# Mutating a minibinder against ribosome-binding factor A

The target, bacterial ribosome-binding factor A: MPRRERVAEAIKKEVSLIIHDELKDPRIGFVTITRVELSPDLRNAKIYYSVLGKEESHKKTKLVLDSALGYVRSLVAQRLNMRFATELMFHEDRSTEYSVHIEEIINEIKEQHGDK

The starting binder, 63 residues long: MKWSSEEELFEIAIEIARKYIEIAKEKGIDDFYIIFTIDGERVAVHVVDGKVVEIHVSKEEEQ

Modelled complex:
């Protein structure tokens, strides 16, 4: 596997786990990490994400991810043992967001199991 | 209204992944992570080639 692809996959994994483990902000509702585009010199990565939900959820998630960017970059560099910190930017991919109604799925499953 | 077990949370995660797999196939995305929070539980679902390969739940403490 080419090094660029290995590093891009590693960044995708570590960013996803950092969001899972380290970003405790509950305003991160439903986010999907789909792709990392890494520059040939490995110094710049564009992290594609999508948000499932209402426009308000998109805005909240963007704010949280953008404000955490420096923290995420630091942790990625540490976990990958890189000699430099790859610059990261989050890029929202809205092409996949409009066909899933997550809140309805959650409510239906909770009703099947809960006391409503 | 609280989910009654870890099984309910996994069921939600799988159903969300199932729907997103259809979208991902149309876009050629075959390896992705879905991260969400339900009732204080942070969940990450790793999907590869239309299959859920891992589900991570980060929660044991409630504060």
């Amino acid at each position: 596997m080419p090094r660029r692809e290995r590093v891009a996959e590693a960044i995708k994994k570590e960013v996803s786990l950092i969001i899972h483990d380290e970003l405790k902000d509950p305003r991160i509702g439903f986010v999907t990490i789909t792709r990392v585009e890494l520059s040939p010199d490995l110094r710049n990565a564009k992290i594609y994400y999508s948000v499932l939900g209402k426009e308000e959820s998109h805005k909240k998630t963007k704010l949280v991810l953008d404000s955490a960017l420096g923290y995420v970059r630091s942790l990625v560099a540490q976990r990958l043992n890189m000699r430099f910190a790859t610059e990261l930017m989050f890029h929202e991919d809205r092409s996949t967001e409009y066909s899933v109604h997550i809140e309805e799925i959650i409510n239906e499953i909770k009703e099947q199991h809960g006391d409503k | 209204m609280k989910w009654s077990s870890e099984e309910e949370l996994f069921e939600i995660a799988i159903e969300i992944a199932r729907k997103y797999i259809e979208i991902a196939k149309e876009k050629g995305i075959d390896d992705f992570y879905i991260i969400f929070t339900i009732d204080g539980e942070r969940v990450a679902v790793h999907v590869v080639d239309g299959k859920v390969v891992e589900i991570h739940v980060s929660k044991e403490e409630e504060q």

In the starting model, the binder's first strand paired with the target's backbone at Gly29, Val31 and Ile33. Its first helix lay across target Phe30, Thr32 and Leu52 and along a target helix bearing Ile102, Ile105, Ile106, Ile109 and His113. Its other strands met another target helix around His20.

Every structure and outcome here reflects a computer prediction, not a laboratory measurement. Each step was compared with the parent sequence, the best design up to that point.

## Step 1: Tyr20Asp, Ile23Leu and Ile34Val

The first step changed tyrosine 20 to aspartate, isoleucine 23 to leucine and isoleucine 34 to valine. On the binder's helix, Tyr20 had rested on target Thr32 and Leu52, and Ile23 on target Thr96. Ile34, in the first strand, had only grazed target Val31 and Thr32.

Predicted binding showed a large loss relative to the parent, and the variant could not be placed reliably. Aspartate may have been too short to replace the ring, but any of the mutations could have contributed.

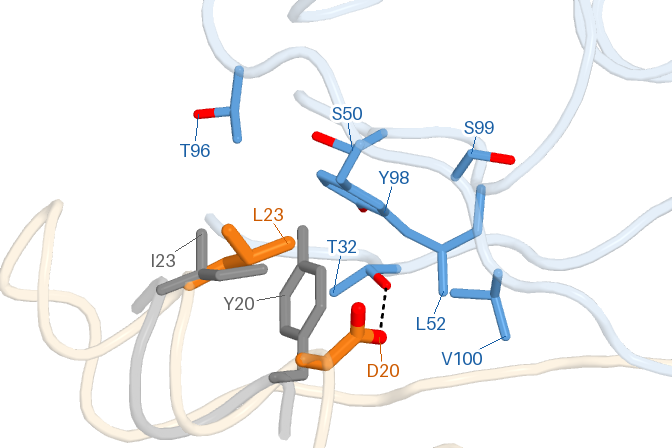
Tyr20Asp and Ile23Leu near target Thr32, Leu52 and Thr96, with old side chains gray, new ones orange and target residues blue. Throughout, dashed lines are the polar contacts of just the one model drawn; the text goes by what most predictions agree on, which may be fewer bonds.

## Step 2: Met1Ile and Ile12Tyr

Methionine 1 went to isoleucine and isoleucine 12 to tyrosine. The binder's Met1 had no lasting contact, while Ile12, in the helix, had nestled against target Ile106 and Ile109.

Carrying these mutations, the binder was predicted to bind worse than the parent. Tyr12 reached target Ile109 and His113 but left Ile106, as did binder Ile38. The ring was probably too bulky for this hydrophobic patch.

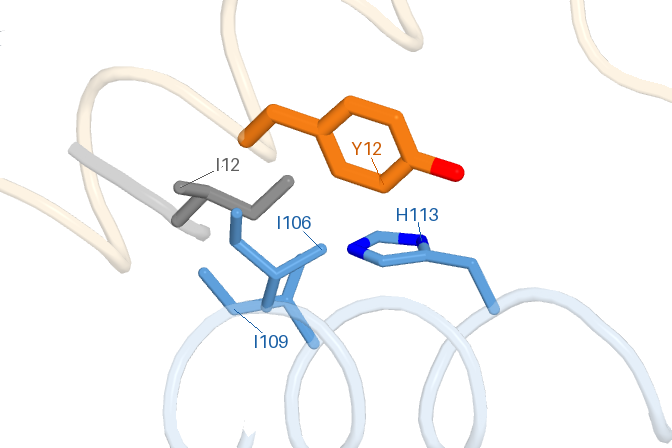
Ile12Tyr beside target Ile106, Ile109 and His113.

## Step 3: Ile23Thr, Tyr33Leu and Ala44Gly

This step took isoleucine 23 to threonine, tyrosine 33 to leucine and alanine 44 to glycine. Binder Ile23 had touched target Thr96, and Ala44, in the second strand, target His20. Tyr33, in the first strand, had covered target Lys12, Lys13 and Ser16 while pairing with the backbone of Ile33.

Modelled affinity diminished sharply, and no dependable pose emerged. Each mutation removed hydrophobic surface, and glycine can loosen a strand, so the damage may have been shared.

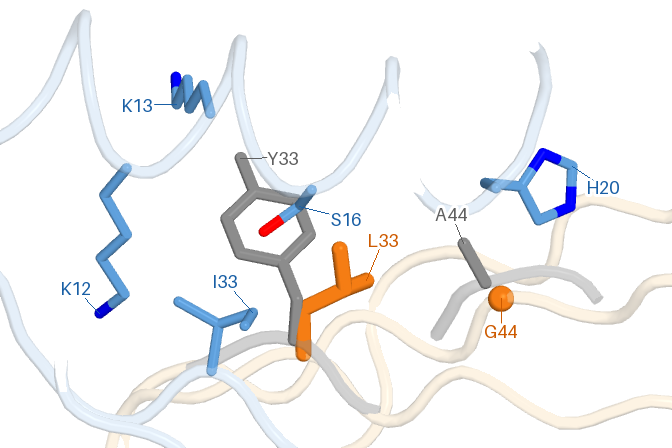
Tyr33Leu and Ala44Gly with target Lys12, Lys13, Ser16 and His20.

## Step 4: Lys19Arg and Phe36Val

Lysine 19 was changed to arginine and phenylalanine 36 to valine. From the binder's helix, Lys19 had leaned on target Val100 and Ile105; from its first strand, Phe36 had met target Phe30.

Computed binding came out at parity with the parent, which was kept. Arg19 gave up target Val100 but formed a salt bridge with Glu108, and Val36 still reached Phe30. Gains and losses may have cancelled.

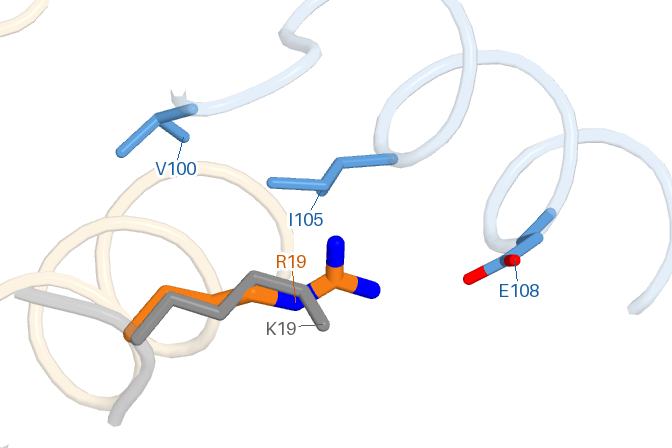
Lys19Arg near target Val100, Ile105 and Glu108.

## Step 5: Ser4Pro and Val57Leu

Two binder loops were mutated, serine 4 to proline and valine 57 to leucine. The old residues had merely brushed target His113 and His20, respectively.

With this pair, the binder was predicted to bind better, and it became the parent. Neither new side chain made a firm contact. However, binder Trp3 settled onto target Ile106 and Lys110, and binder Arg42 onto target Ile28, while binder Asp39 lost its salt bridge to target Lys110. Proline restricts the backbone and may have positioned the neighbouring tryptophan, although it was not tested alone.

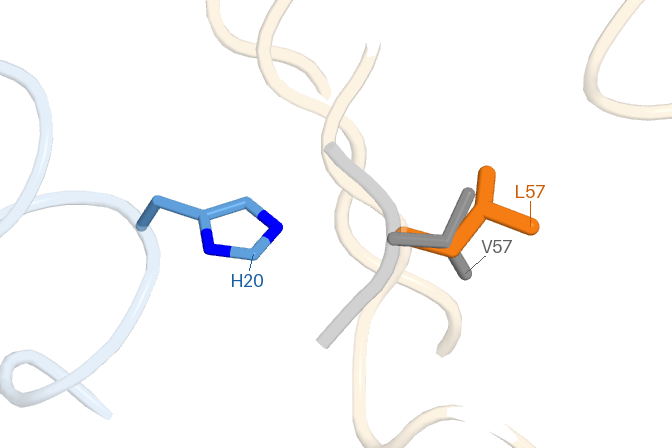
Val57Leu beside target His20.

## Step 6: Glu11Ala, Ile12Lys and Ile38Met

Here glutamate 11 became alanine, isoleucine 12 lysine and isoleucine 38 methionine. Binder Glu11 had touched target Ile109 and hydrogen-bonded to His113. Ile12 had contacted target Ile106 and Ile109, and Ile38, in the first strand, target Ile106.

Predicted affinity fell below the parent's. Ala11 and Met38 made no stable contacts, Lys12 kept only target Ile109, and binder Trp3 came away too. As in step 2, uncovering target Ile106 was a plausible cost.

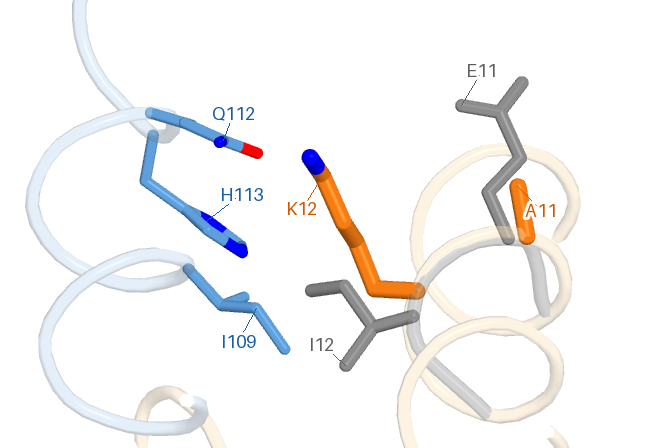
Ile12Lys and Glu11Ala near target Ile109, Gln112 and His113, with the old binder laid onto the new pose.

## Step 7: Glu15Lys and Ile16Tyr

In the binder's helix, glutamate 15 went to lysine and isoleucine 16 to tyrosine. Glu15 had lain against target Ile105, and Ile16 against target Phe30, Ile102 and Ile105.

The predicted result was a gain in binding, and both mutations were carried forward. Lys15 stretched across target Ile105 and Ile109 to form a salt bridge with Glu108. Tyr16 contacted target Phe30, Leu52 and Val100 and hydrogen-bonded to Tyr98. Either the complementary charge or the larger ring could have helped.

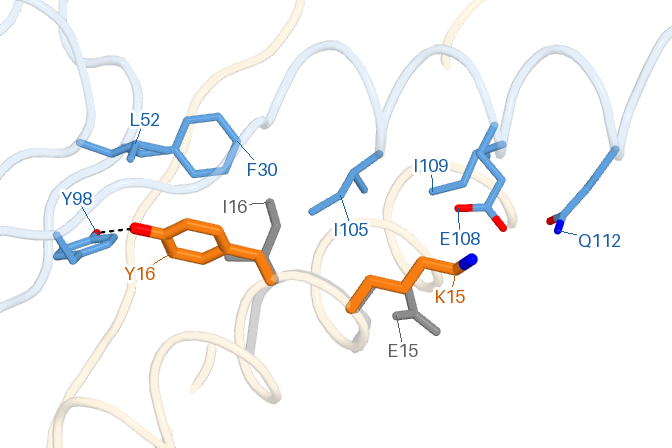
Ile16Tyr and Glu15Lys among target Phe30, Leu52, Tyr98, Ile105 and Glu108.

## Step 8: Ile35Leu, Ile38Asn and Glu61Ala

The mutations were isoleucine 35 to leucine, isoleucine 38 to asparagine and glutamate 61 to alanine. In the binder's first strand, Ile35 had touched target Ser16, Ile19 and Val31, pairing with the last through its backbone, and Ile38 had touched target Phe30. Glu61, in the tail, had no regular partner.

This variant was expected to bind far worse, and its position on the target was uncertain. Beta-branched residues such as isoleucine favor strands, so replacing both may have unsettled the pairing.

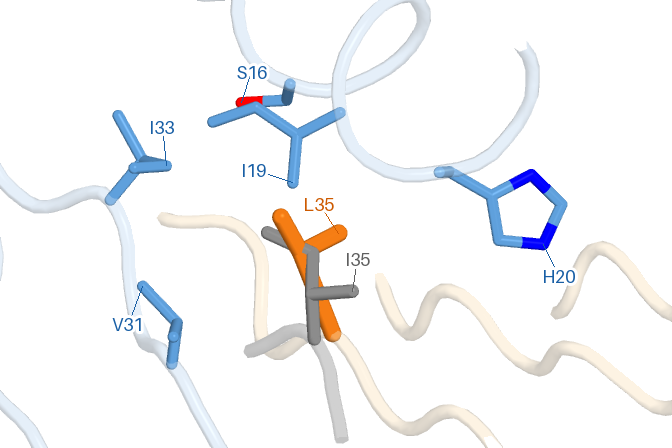
Ile35Leu with target Ser16, Ile19 and Val31.

## Step 9: Lys15Asp, Asp31Gln and Ile34Gln

Lysine 15 was changed to aspartate, aspartate 31 to glutamine and isoleucine 34 to glutamine. Binder Lys15 had spanned target Ile105, Ile109 and Glu108. In the first strand, Asp31 had formed a salt bridge with target Lys12, and Ile34 had rested on target Thr32.

Computed affinity dropped steeply. Both salt bridges vanished, although Gln31 hydrogen-bonded to target Glu9, and Gln34 to target Thr32 and Tyr98. Placing a short acid near target Glu108 was a likely contributor, and the new hydrogen bonds evidently did not compensate.

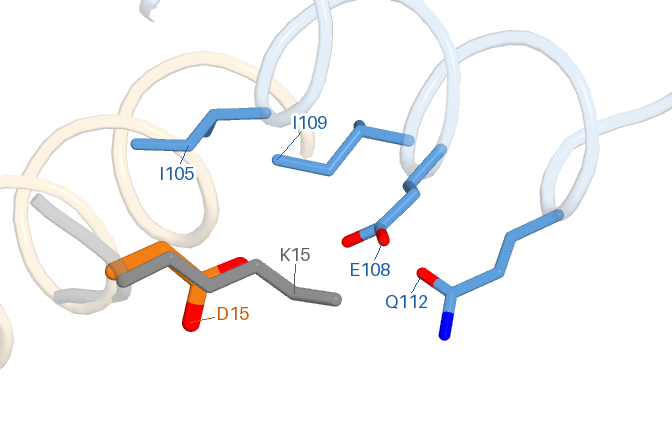
Lys15Asp beside target Ile105, Glu108 and Ile109.

## Step 10: Lys19Ala and Tyr33Phe

Lysine 19 went to alanine and tyrosine 33 to phenylalanine. Binder Lys19 had touched target Val100 and Ile105, and Tyr33 target Lys12, Lys13 and Ser16.

Predicted binding matched the parent's, so the parent stayed. Ala19 kept only target Val100, while Phe33 preserved the tyrosine's contacts and backbone pairing. Neither the lysine's charge nor the tyrosine's hydroxyl seemed essential.

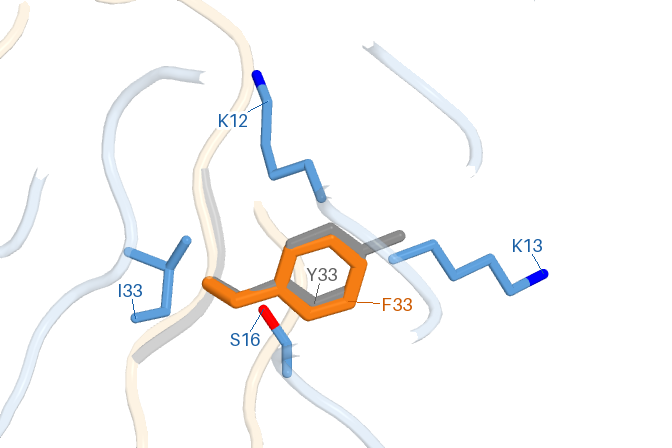
Tyr33Phe against target Lys12, Lys13 and Ser16.

## Step 11: Glu11Arg and Tyr20Pro

This step changed glutamate 11 to arginine and tyrosine 20 to proline. Binder Glu11 had engaged target Ile109 and His113. Tyr20 had by now come to lie on target Thr32 and Tyr98, with a hydrogen bond to Ser50.

So mutated, the binder was predicted to bind much worse. Arg11 scarcely reached target His113, and Pro20 shifted to target Phe30. Proline lacks the amide hydrogen needed within a helix and probably distorted this one, though the charge reversal may also have hurt.

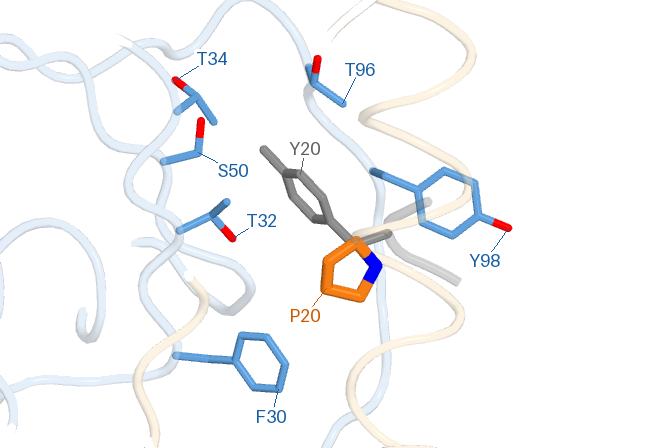
Tyr20Pro near target Phe30, Thr32, Ser50 and Tyr98.

## Step 12: Lys27His and Asp31Gln

Lysine 27 became histidine and aspartate 31 glutamine. At the end of the binder's helix, Lys27 had touched target Thr96 and hydrogen-bonded to the backbone of Ser95. Asp31 had held target Lys12 through a salt bridge and a backbone hydrogen bond.

Modelled affinity diminished versus the parent. His27 kept the lysine's partners, while Gln31 again traded the salt bridge for a hydrogen bond to target Glu9. Binder Tyr16 also slipped off target Val100. These modest changes did not clearly explain the loss.

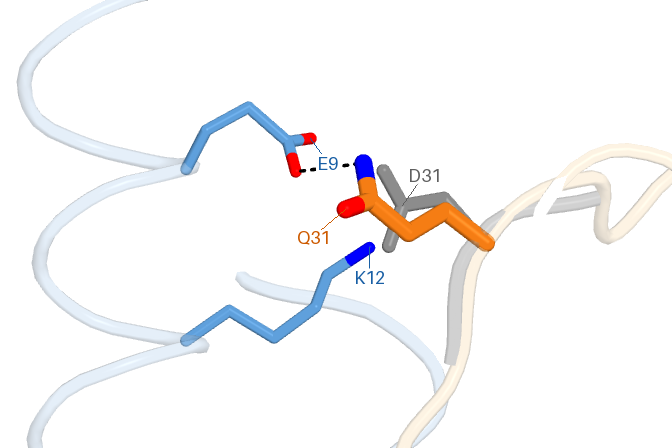
Asp31Gln beside target Glu9 and Lys12.

## Step 13: Tyr20Glu, Ala24Leu and Glu62Pro

Tyrosine 20 was mutated to glutamate, alanine 24 to leucine and glutamate 62 to proline. Binder Tyr20 had contacted target Thr32, Ser50 and Tyr98. Neither Ala24, in the helix, nor Glu62, in the tail, had engaged the target consistently.

Computed binding showed a gain, making this the new parent. Glu20 hydrogen-bonded to target Thr32 and lay against Tyr98, Leu24 reached target Thr34, and Pro62 stayed free. Leucine's added packing may have helped. Glutamate is longer and more helix-friendly than aspartate, which could partly explain the contrast with step 1.

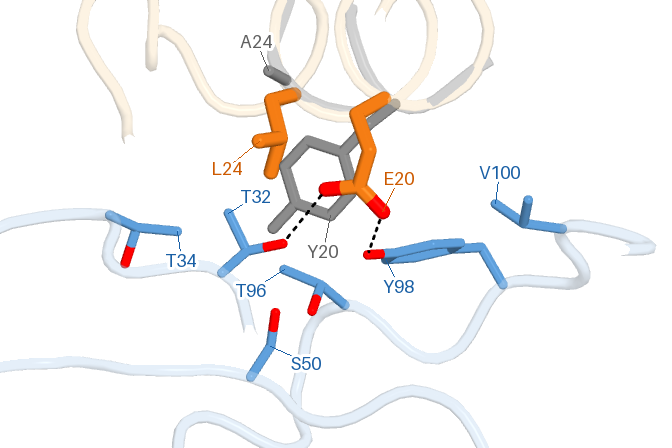
Tyr20Glu and Ala24Leu with target Thr32, Thr34 and Tyr98.

## Step 14: Tyr33Phe and Ile38Val

In the binder's first strand, tyrosine 33 went to phenylalanine and isoleucine 38 to valine. Tyr33 had covered target Lys12, Lys13 and Ser16, and Ile38 had bridged target Phe30 and Ile106.

The variant was expected to bind like the parent and was not adopted. Phe33 again reproduced the contacts. Val38 kept only target Phe30, but binder Ile12 picked up target Ile106, perhaps making up the difference.

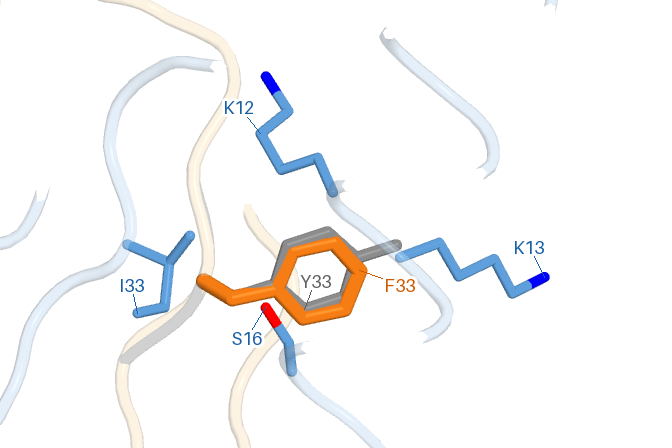
Tyr33Phe with target Lys12, Lys13, Ser16 and Ile33.

## Step 15: Glu7Asp and Tyr16Ile

Glutamate 7 was changed to aspartate and tyrosine 16 back to isoleucine. In the binder's helix, Glu7 had touched target His113, and Tyr16 target Phe30, Leu52, Val100 and Ile102.

Predicted affinity was retained, and the parent stood. Asp7 lost contact, while Ile16 sat on target Phe30, Ile102 and Ile105. Either hydrophobic side chain apparently served, hinting that Lys15 had mattered more in step 7, though the surrounding sequence had since changed.

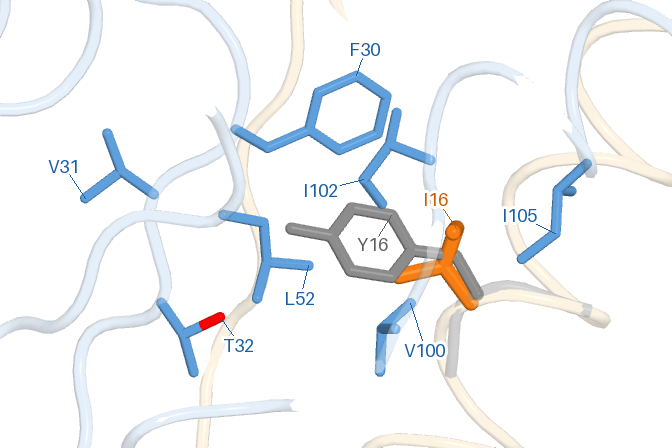
Tyr16Ile among target Phe30, Leu52, Val100, Ile102 and Ile105.

## Step 16: Trp3Glu, Phe32Tyr and Glu60Val

This step took tryptophan 3 to glutamate, phenylalanine 32 to tyrosine and glutamate 60 to valine. Binder Trp3 had lain on target Ile106 and Lys110, and Phe32, in the first strand, on target Thr32. Glu60, in the tail, had formed a salt bridge with target Lys24.

The prediction was a loss in binding relative to the parent. Glu3 found no partner, Tyr32 kept target Thr32, and Val60 touched target Lys24 and Pro26. Binder Leu24 also left target Thr34. Removing the tryptophan's broad ring was a plausible cause.

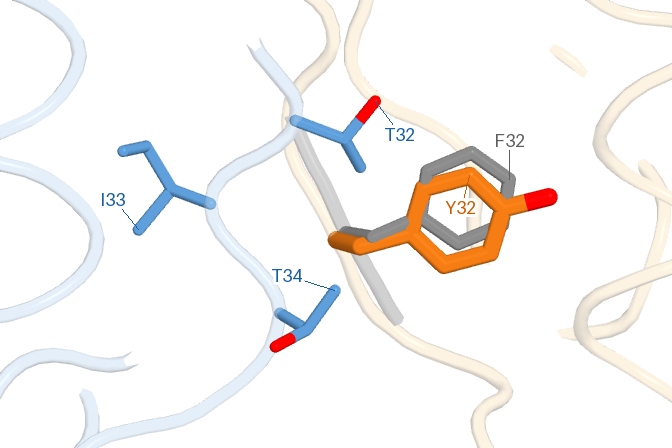
Phe32Tyr beside target Thr32, Ile33 and Thr34.

## Step 17: Leu24Ile and Leu57Ile

Leucine 24 and leucine 57 were each changed to isoleucine. Binder Leu24 had rested on target Thr34, while Leu57 had only skimmed target His20.

With these isomers, the binder was predicted to bind worse. Ile24 hardly reached target Thr32 or Thr34, and Ile57 remained marginal. Isoleucine branches closer to the backbone, which probably cost reach at position 24 and suited the helix less well.

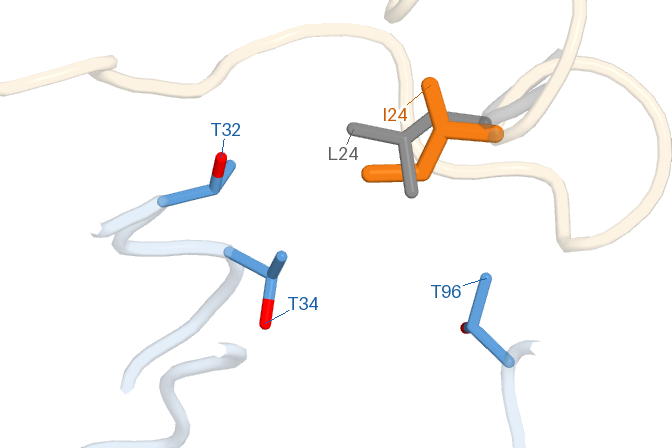
Leu24Ile near target Thr32, Thr34 and Thr96.

## Step 18: Asp31Arg and Glu60Thr

Aspartate 31 went to arginine and glutamate 60 to threonine. These binder residues had formed salt bridges with target Lys12 and Lys24, respectively.

Computed affinity held at the parent's level, and the parent was kept. Both bridges disappeared, although Arg31 retained the backbone hydrogen bond to target Lys12. The bridges thus seemed dispensable, making their loss an unlikely sole explanation for steps 9, 12 or 16.

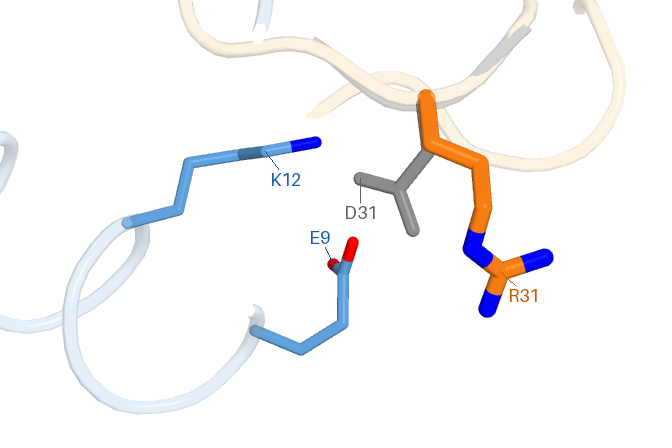
Asp31Arg beside target Glu9 and Lys12.

## The resulting binder

The best design came from step 13: MKWPSEEELFEIAIKYARKEIEILKEKGIDDFYIIFTIDGERVAVHVVDGKVVEIHLSKEEPQ

It combined Ser4Pro, Val57Leu, Glu15Lys, Ile16Tyr, Tyr20Glu, Ala24Leu and Glu62Pro. Its interface was modelled with confidence, and it was predicted to bind far better than the starting sequence.

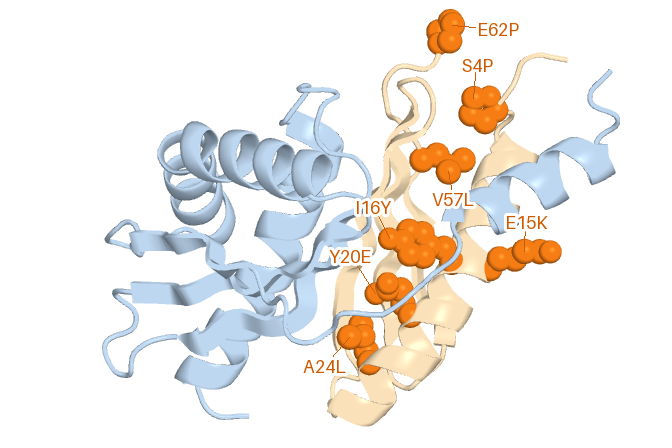
The whole final complex, with the target pale blue, the binder pale orange and side chains that differ from the start as orange spheres.

## What this target wants from a binder

Because mutations came in groups, preferences at single positions remain inferences. The predictions favored a binder strand paired with target Gly29, Val31 and Ile33, carrying an aromatic ring at position 33, isoleucine at 35 and a beta-branched hydrophobic residue at 38. Binder Arg42, never mutated, bonded to the target backbone around His20.

On the helical side, they favored hydrophobic cover for target Ile106 and Ile109 from binder Trp3 and Ile12, with Glu11 beside target His113. Position 15 suited a long, positive side chain reaching target Glu108, and position 16 took tyrosine or isoleucine against target Phe30. Glutamate at 20 and leucine at 24 fitted target Thr32 and Thr34. Binder position 19 and the salt bridges from positions 31 and 60 were more forgiving.

The predictions argued against bulky or charged residues at binder position 12, aspartate at 15, proline within the helix, and stripping hydrophobic side chains from the pairing strand.